Shaping a nanobody against an Lsr2-like protein

How do you cover a greasy patch of protein without stranding the polar groups around it? This site on an Lsr2-like protein from Actinomycetes mixes aromatic and aliphatic side chains with charged residues and backbone groups, which need new partners if a binder displaces their water.

Target sequence: MAKIQKVTFVDDLDGHEIDSDDAHTVSWSWLGVDYELDVSSANLDKVENGKVTVAKLLDVSTRVGGRKRATTTRSNSAPSSSSKSSSSPTTEIREWAIGAGYDVAPRGRLPKDIVDAYEAAH

Starting nanobody: QLQLQESGPGLVKPSETLSLTCTVSGGSISNAIYYWGWIRQPPGKGLEWIGHINSEGMSDYNPSLENRVTISVDTSKNQFSLKLSSVTAADTAVYYCARGNIFSRRYGEYDYRGQGTLVTVSS

Predicted starting complex, target first:
């Protein structure tokens, strides 16, 4: 009995299977962190025309690139930080630092080294 | 054609709040792929990034300024604004508003920038 291995793409925006010919990887960046997501051609058009919010893109994208991989953040989808969006700049810096691979506590004050690294990257 | 125009007082007294508005014309501030930033250039110095915001209200600030700066967006007026509190003479600079794109990864790769407006902090 022959084994057939199939590479299947899943649209990260809606969870539907995508034919390999219709799969597109979108690369984008926010707050100094690089992200990717896989989408169908139809959803690519939505993303490129600004029909998908950055909040949604953050929720469904995979962090890629940057200085160091964040073993805690990359292995888990950022499961809860998006549920309590804050206008505070320190919260945004912390999320960037986690995405960039820095060892940052989920609470407390940001270390100066992290803040300095953020400023240098921006 | 997209245009960005800074407006606001050119003279601000020390300890007061610097307040600027950027009016966007020829394009929409609501498009999610763009973010809107403020940068400044003190006399005789290089450009300094202040921060940016998108139409969803997600903001990011220069850490050296974050406790004094607020950037706001008003999609109904197609405008975004800067407030910088407790200013000193060191805050004297030409202030520019700018548009960025989430598909560009580099700070300073804004694709449009206003003419700039000089703000002087002086008694």
């Amino acid at each position: 009995m022959a084994k057939i291995q199939k590479v299947t793409f899943v649209d990260d925006l809606d969870g539907h299977e995508i034919d390999s010919d219709d799969a597109h990887t979108v690369s984008w960046s926010w707050l100094g962190v690089d992200y990717e997501l896989d989408v169908s051609s139809a959803n690519l058009d939505k993303v490129e025309n600004g029909k998908v919010t950055v909040a949604k893109l953050l929720d469904v994208s995979t962090r890629v690139g940057g200085r160091k991989r964040a073993t805690t953040t990359r292995s888990n989808s950022a499961p809860s930080s998006s549920s309590k969006s804050s206008s505070s700049p320190t919260t945004e810096i912390r999320e960037w630092a986690i995405g960039a691979g820095y060892d940052v506590a989920p609470r407390g004050r940001l270390p100066k080294d992290i803040v300095d690294a953020y400023e240098a990257a921006h | 054609q997209l245009q960005l125009q800074e407006s606001g007082p050119g003279l601000v007294k020390p300890s007061e709040t610097l307040s600027l508005t950027c009016t966007v014309s020829g394009g929409s501030i609501s498009n999610a792929i763009y973010y809107w930033g403020w940068i400044r250039q003190p006399p005789g110095k290089g450009l300094e990034w202040i921060g940016h915001i998108n139409s969803e209200g997600m903001s990011d600030y220069n850490p050296s300024l974050e406790n004094r700066v607020t950037i706001s967006v008003d999609t109904s007026k197609n405008q975004f604004s800067l407030k910088l509190s407790s200013v000193t003479a060191a805050d004297t600079a030409v202030y520019y508003c700018a548009r960025g794109n989430i598909f560009s990864r580099r700070y300073g790769e804004y694709d449009y920038r206003g003419q700039g407006t000089l703000v002087t902090v002086s008694s």

Every structure and outcome here is a computed prediction, untested by experiment. Residues are numbered sequentially along each chain, not by an antibody scheme. Each mutant is made from the best design so far, called the reference, and compared with it.

The binder's Asn54, in CDR2, rests on target Trp30, while its Arg105, in CDR3, has no steady partner. What do N54R and R105F do together?

Result: The mutant ranks far worse and cannot be placed reliably on the target. Arginine may crowd Trp30, but neither substitution is tested alone.

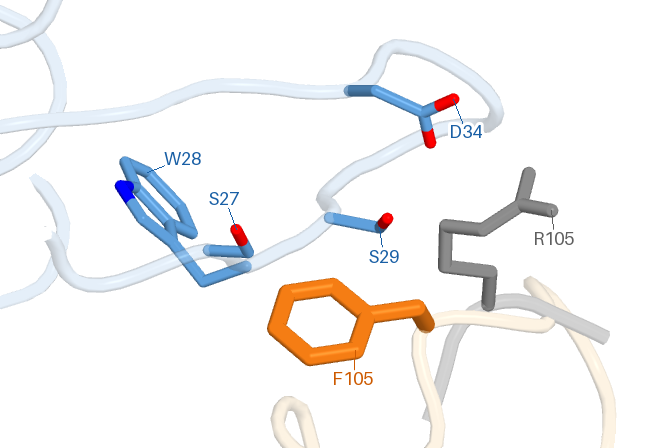
R105F overlaid near target Trp28, Ser29 and Asp34, with the old side chain gray, the new one orange and target residues blue. These views use one predicted model apiece and draw its polar contacts as dashes; the text counts only contacts that most of the models share.

His52 in CDR2 also lies against target Trp30. How does H52V fare?

Result: It ranks better and becomes the reference. Valine only grazes target Trp30 and Leu31, the pose shifts, and binder Trp49 meets target Gly101. These contacts do not clearly explain the gain.

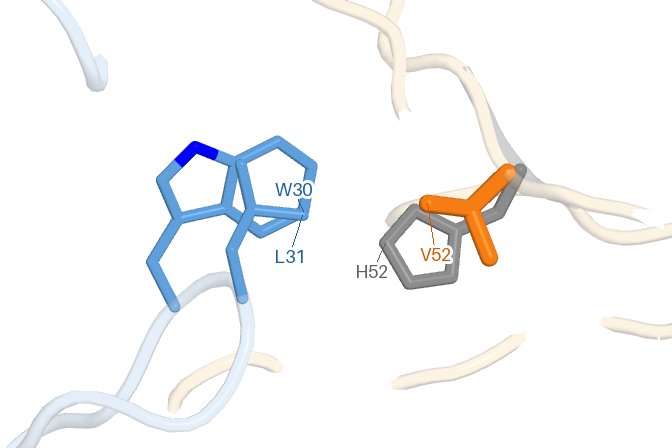
H52V overlaid beside target Trp30 and Leu31.

In CDR3, Ile102 touches target Trp28 and pairs backbones with Ser29. Binder Phe103 sits among target Val26, Trp28, Val47 and Glu48, and binder Tyr107 covers target Trp30 through Gly32. What follows from I102H, F103L and Y107H?

Result: The combination ranks worse. In a shifted pose, His102 keeps the backbone pairing and His107 hydrogen-bonds to target Asp34, but Leu103 reaches only Glu48. The new polar contacts may not repay the lost packing.

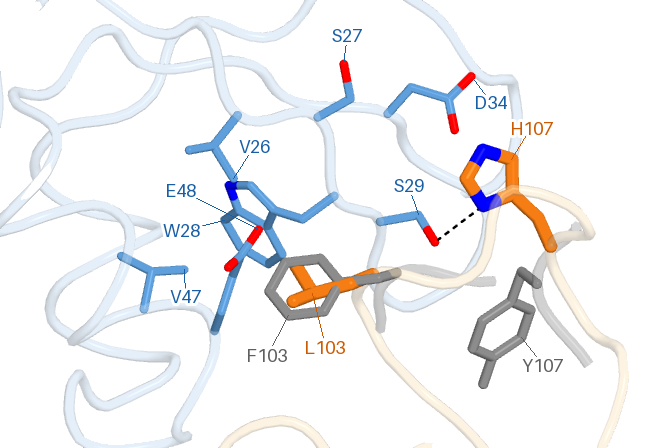
Y107H and F103L with target Trp28, Asp34, Val47 and Glu48.

Binder Ile102 and Phe103 both lean on target Trp28, whereas binder Arg106 has no lasting contact. What about I102F, F103Y and R106D?

Result: This mutant ranks far worse, with no dependable pose. Added bulk, a buried hydroxyl or the reversed charge could each be responsible.

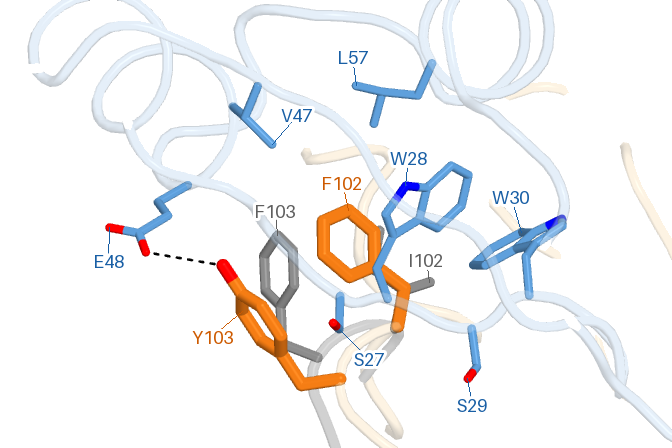
I102F and F103Y with target Trp28, Trp30, Val47 and Leu57.

Tyr35 in CDR1 presses against target Trp30. What happens with Y35V?

Result: Valine ranks far worse. It still touches Trp30, but the pose moves and binder Trp49 leaves target Gly101. A small branched side chain probably supports the flat indole less well than a ring does.

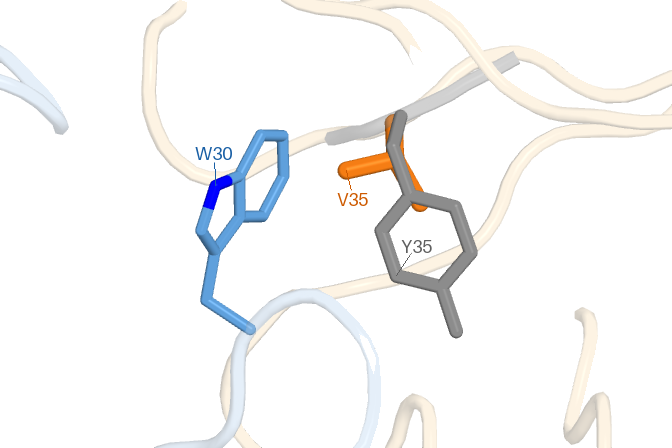
Y35V beside target Trp30.

With binder Tyr35 on target Trp30, and binder Phe103 against target Trp28 and Val47, how do Y35W and F103M compare?

Result: The pair ranks far worse, and its placement is uncertain. Both new residues are hydrophobic, suggesting that shape matters at one or both positions.

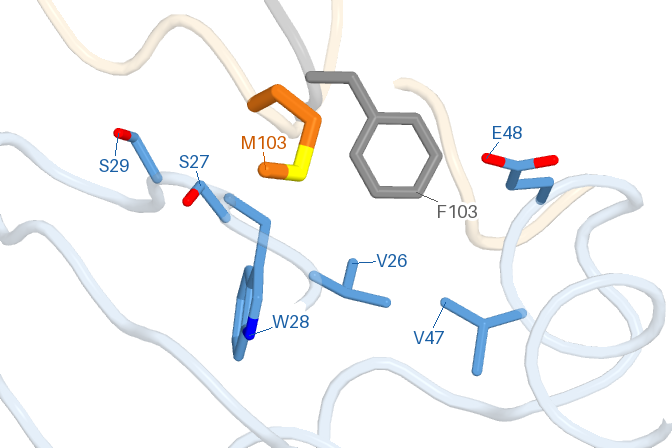
F103M overlaid near target Val26, Trp28 and Val47.

In CDR2, Met58 touches target Val54 and Asp60 touches target Leu31, while CDR3's Phe103 adjoins target Trp28. What comes of M58A, D60E and F103K?

Result: The ranking is far worse, and no convincing pose emerges. Placing lysine's charge among mostly nonpolar neighbors is a plausible cost, though the CDR2 substitutions may contribute.

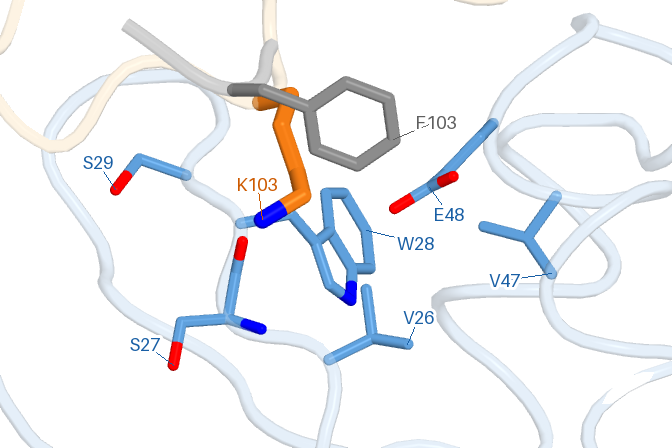
F103K overlaid near target Trp28, Val47 and Glu48.

Binder Asn54 contacts target Trp30, while Tyr61 in CDR2 and Asn101 in CDR3 lack steady contacts. Where do N54L, Y61D and N101S lead?

Result: The mutant ranks better, and all three substitutions enter the reference. Leu54 spans target Trp30 and Val54. As the pose adjusts, binder Met58 moves from target Val54 to Ala55 and Leu58, and binder Ile102 reaches target Val54. More continuous hydrophobic packing is a likely reason, although leucine's share is not isolated.

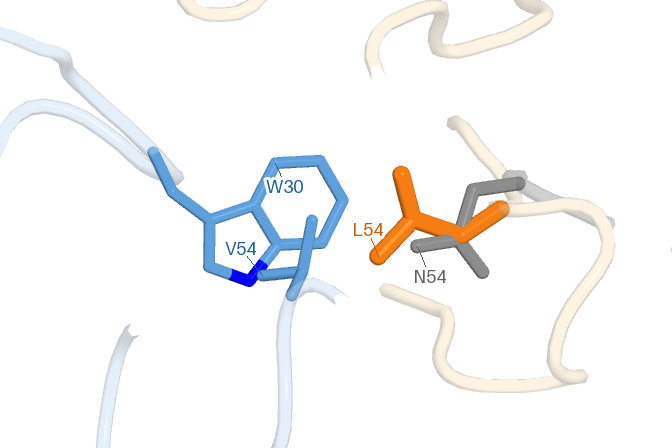
N54L with target Trp30 and Val54.

Arg106 in CDR3 has no consistent partner on the target. What does R106I do?

Result: The ranking is about the same, so the reference stays. The pose shifts, but isoleucine finds no partner either, which may explain the tolerance.

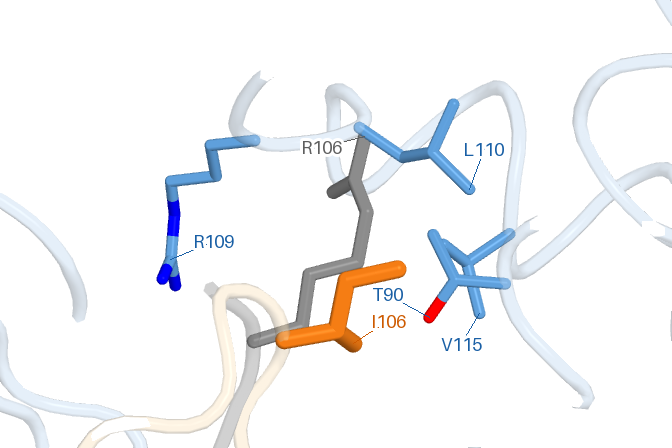
R106I overlaid with target Arg109, Leu110 and Val115.

Binder Phe103 still meets target Val26, Trp28, Val47 and Glu48. How does F103Q fare?

Result: Glutamine ranks far worse and leaves the pose unresolved. A flexible polar amide presumably cannot replace a phenyl ring on this largely greasy surface.

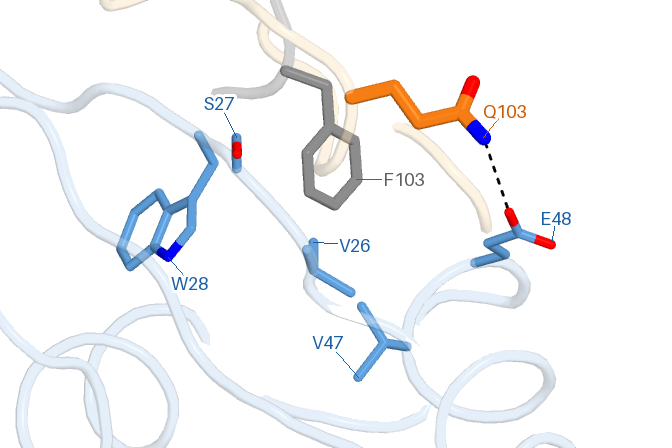
F103Q among target Val26, Trp28, Val47 and Glu48.

Ile33 in CDR1 brushes target Val47, Glu48 and Gly50, at the edge of the patch that binder Phe103 occupies. What happens with I33H and F103Y?

Result: Together they rank far worse, without a reliable pose. Either may bring a polar group where it finds no partner.

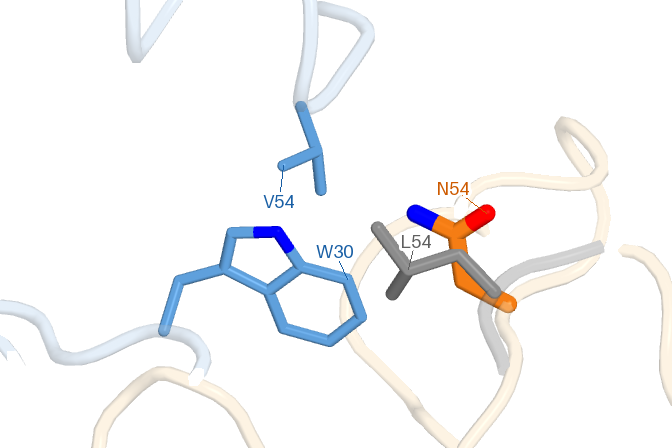
F103Y and I33H overlaid near target Trp28, Val47, Glu48 and Gly50.

Correction of order: the mutant just described comes after the following one, and both are compared with the same reference. Binder Leu54 bridges target Trp30 and Val54, while binder Ser101 and Arg106 make no steady contact. What is the effect of L54N, S101D and R106E?

Result: This set ranks far worse. Asn54 keeps Trp30, but both it and binder Ile102 lose target Val54, and binder Met58 slips from target Leu58 back to Val54. Asp101 only skims target Arg109. Poorer packing may be the cause, though the added negative charges could also matter.

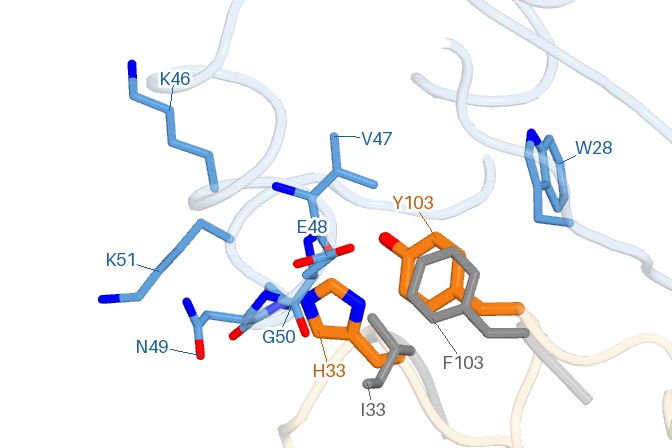
F103Y and I33H overlaid near target Trp28, Val47 and Glu48.

Again taking binder Leu54, between target Trp30 and Val54, what does L54F do?

Result: Phenylalanine ranks far worse, and the complex cannot be modelled with confidence. The space seems to suit leucine but not a larger, rigid ring.

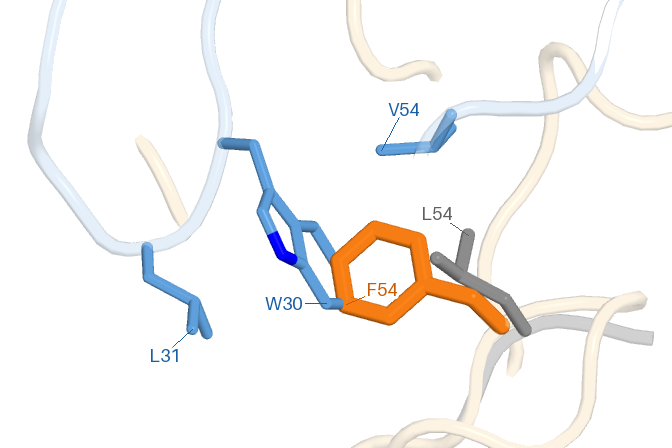
L54F overlaid near target Trp30, Leu31 and Val54.

Binder Val52 now rests on target Trp30, and Ser59 in CDR2 has no regular contact. How do V52H and S59T fare?

Result: They rank better and are carried forward. His52 lies on Trp30, and Thr59 lightly touches target Trp30 and Leu31. In the shifted pose, binder Ala32 gains a backbone hydrogen bond with target Gly50, binder Tyr107 bonds to the backbone of Leu31, and binder Met58 trades Trp30 for target Val54. The new bonds may explain the gain. Since removing histidine helps earlier, either its value depends on its neighbors or threonine supplies the benefit.

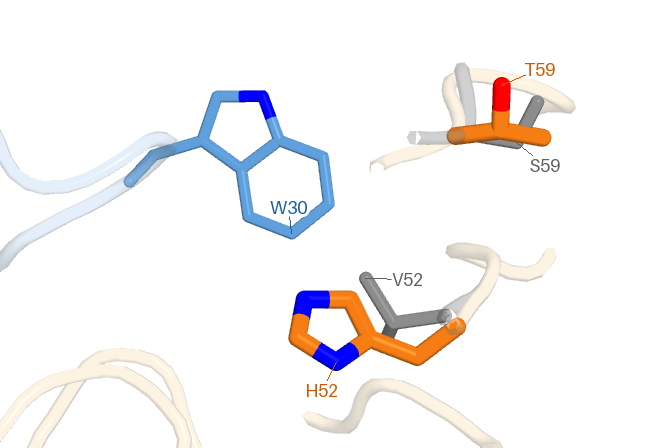
V52H and S59T overlaid beside target Trp30.

Binder His52 touches target Trp30, binder Ile102 meets target Trp28, Ser29 and Val54, and binder Tyr107 lies along target Ser29 through Gly32. What follows from H52V, I102M and Y107F?

Result: The mutant ranks far worse, with no trustworthy placement. Losing tyrosine's hydroxyl may remove the bond to target Leu31, but the substitutions cannot be judged separately.

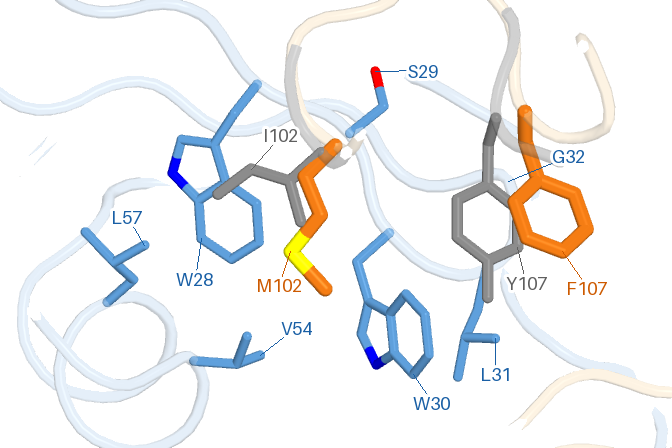
Y107F and I102M with target Trp28, Trp30, Leu31 and Val54.

Glu56 in CDR2 lies against target Thr53 and Val54 and hydrogen-bonds to the backbone of Val54 and Ala55. What does E56M do?

Result: Methionine ranks far worse and yields no clear pose. The carboxylate probably caps backbone amides at the start of a target helix, a job for which methionine is poorly equipped.

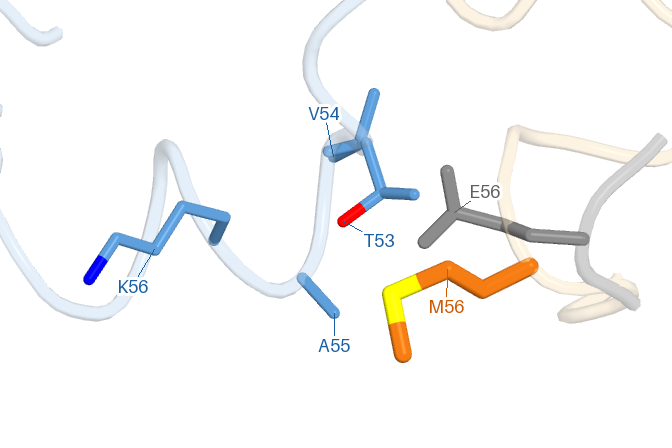
E56M overlaid near target Thr53, Val54 and Ala55.

The best design is therefore the reference produced by V52H and S59T. It ranks far better than the start and has a confidently predicted interface. With His52 restored, its net substitutions are N54L, S59T, Y61D and N101S.

Final nanobody: QLQLQESGPGLVKPSETLSLTCTVSGGSISNAIYYWGWIRQPPGKGLEWIGHILSEGMTDDNPSLENRVTISVDTSKNQFSLKLSSVTAADTAVYYCARGSIFSRRYGEYDYRGQGTLVTVSS

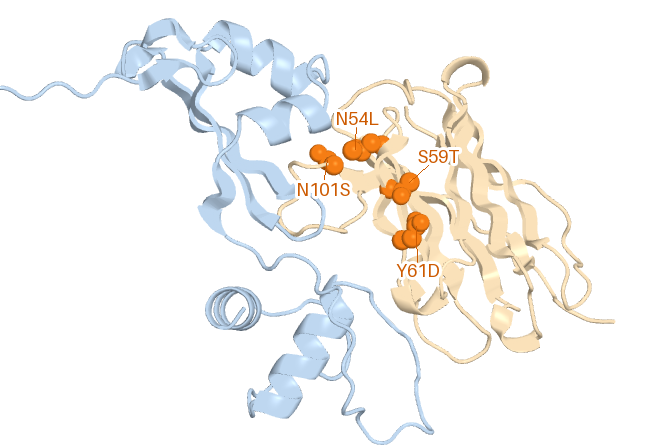
The final complex, with the target pale blue, the binder pale orange and side chains that differ from the start as orange spheres.

The predictions favor a closely fitted hydrophobic cover held by hydrogen bonds to the target's backbone. Around target Trp30, they favor binder Tyr35's ring and a medium aliphatic residue like Leu54, while position 52 takes histidine or valine depending on context. Around target Trp28, they favor binder Phe103 beside Ile102, whose backbone pairs with target Ser29.

At the rim, binder Glu56 supplies an acceptor for the helix backbone, and binder Met58 lies along that helix. The best model also links binder Ala32 to target Gly50, binder Tyr107 to target Leu31, and binder Asp60, by a salt bridge, to target Arg69. The predictions argue against shrinking binder position 35, putting a bulky ring at 54, making 56 nonpolar or making 103 polar.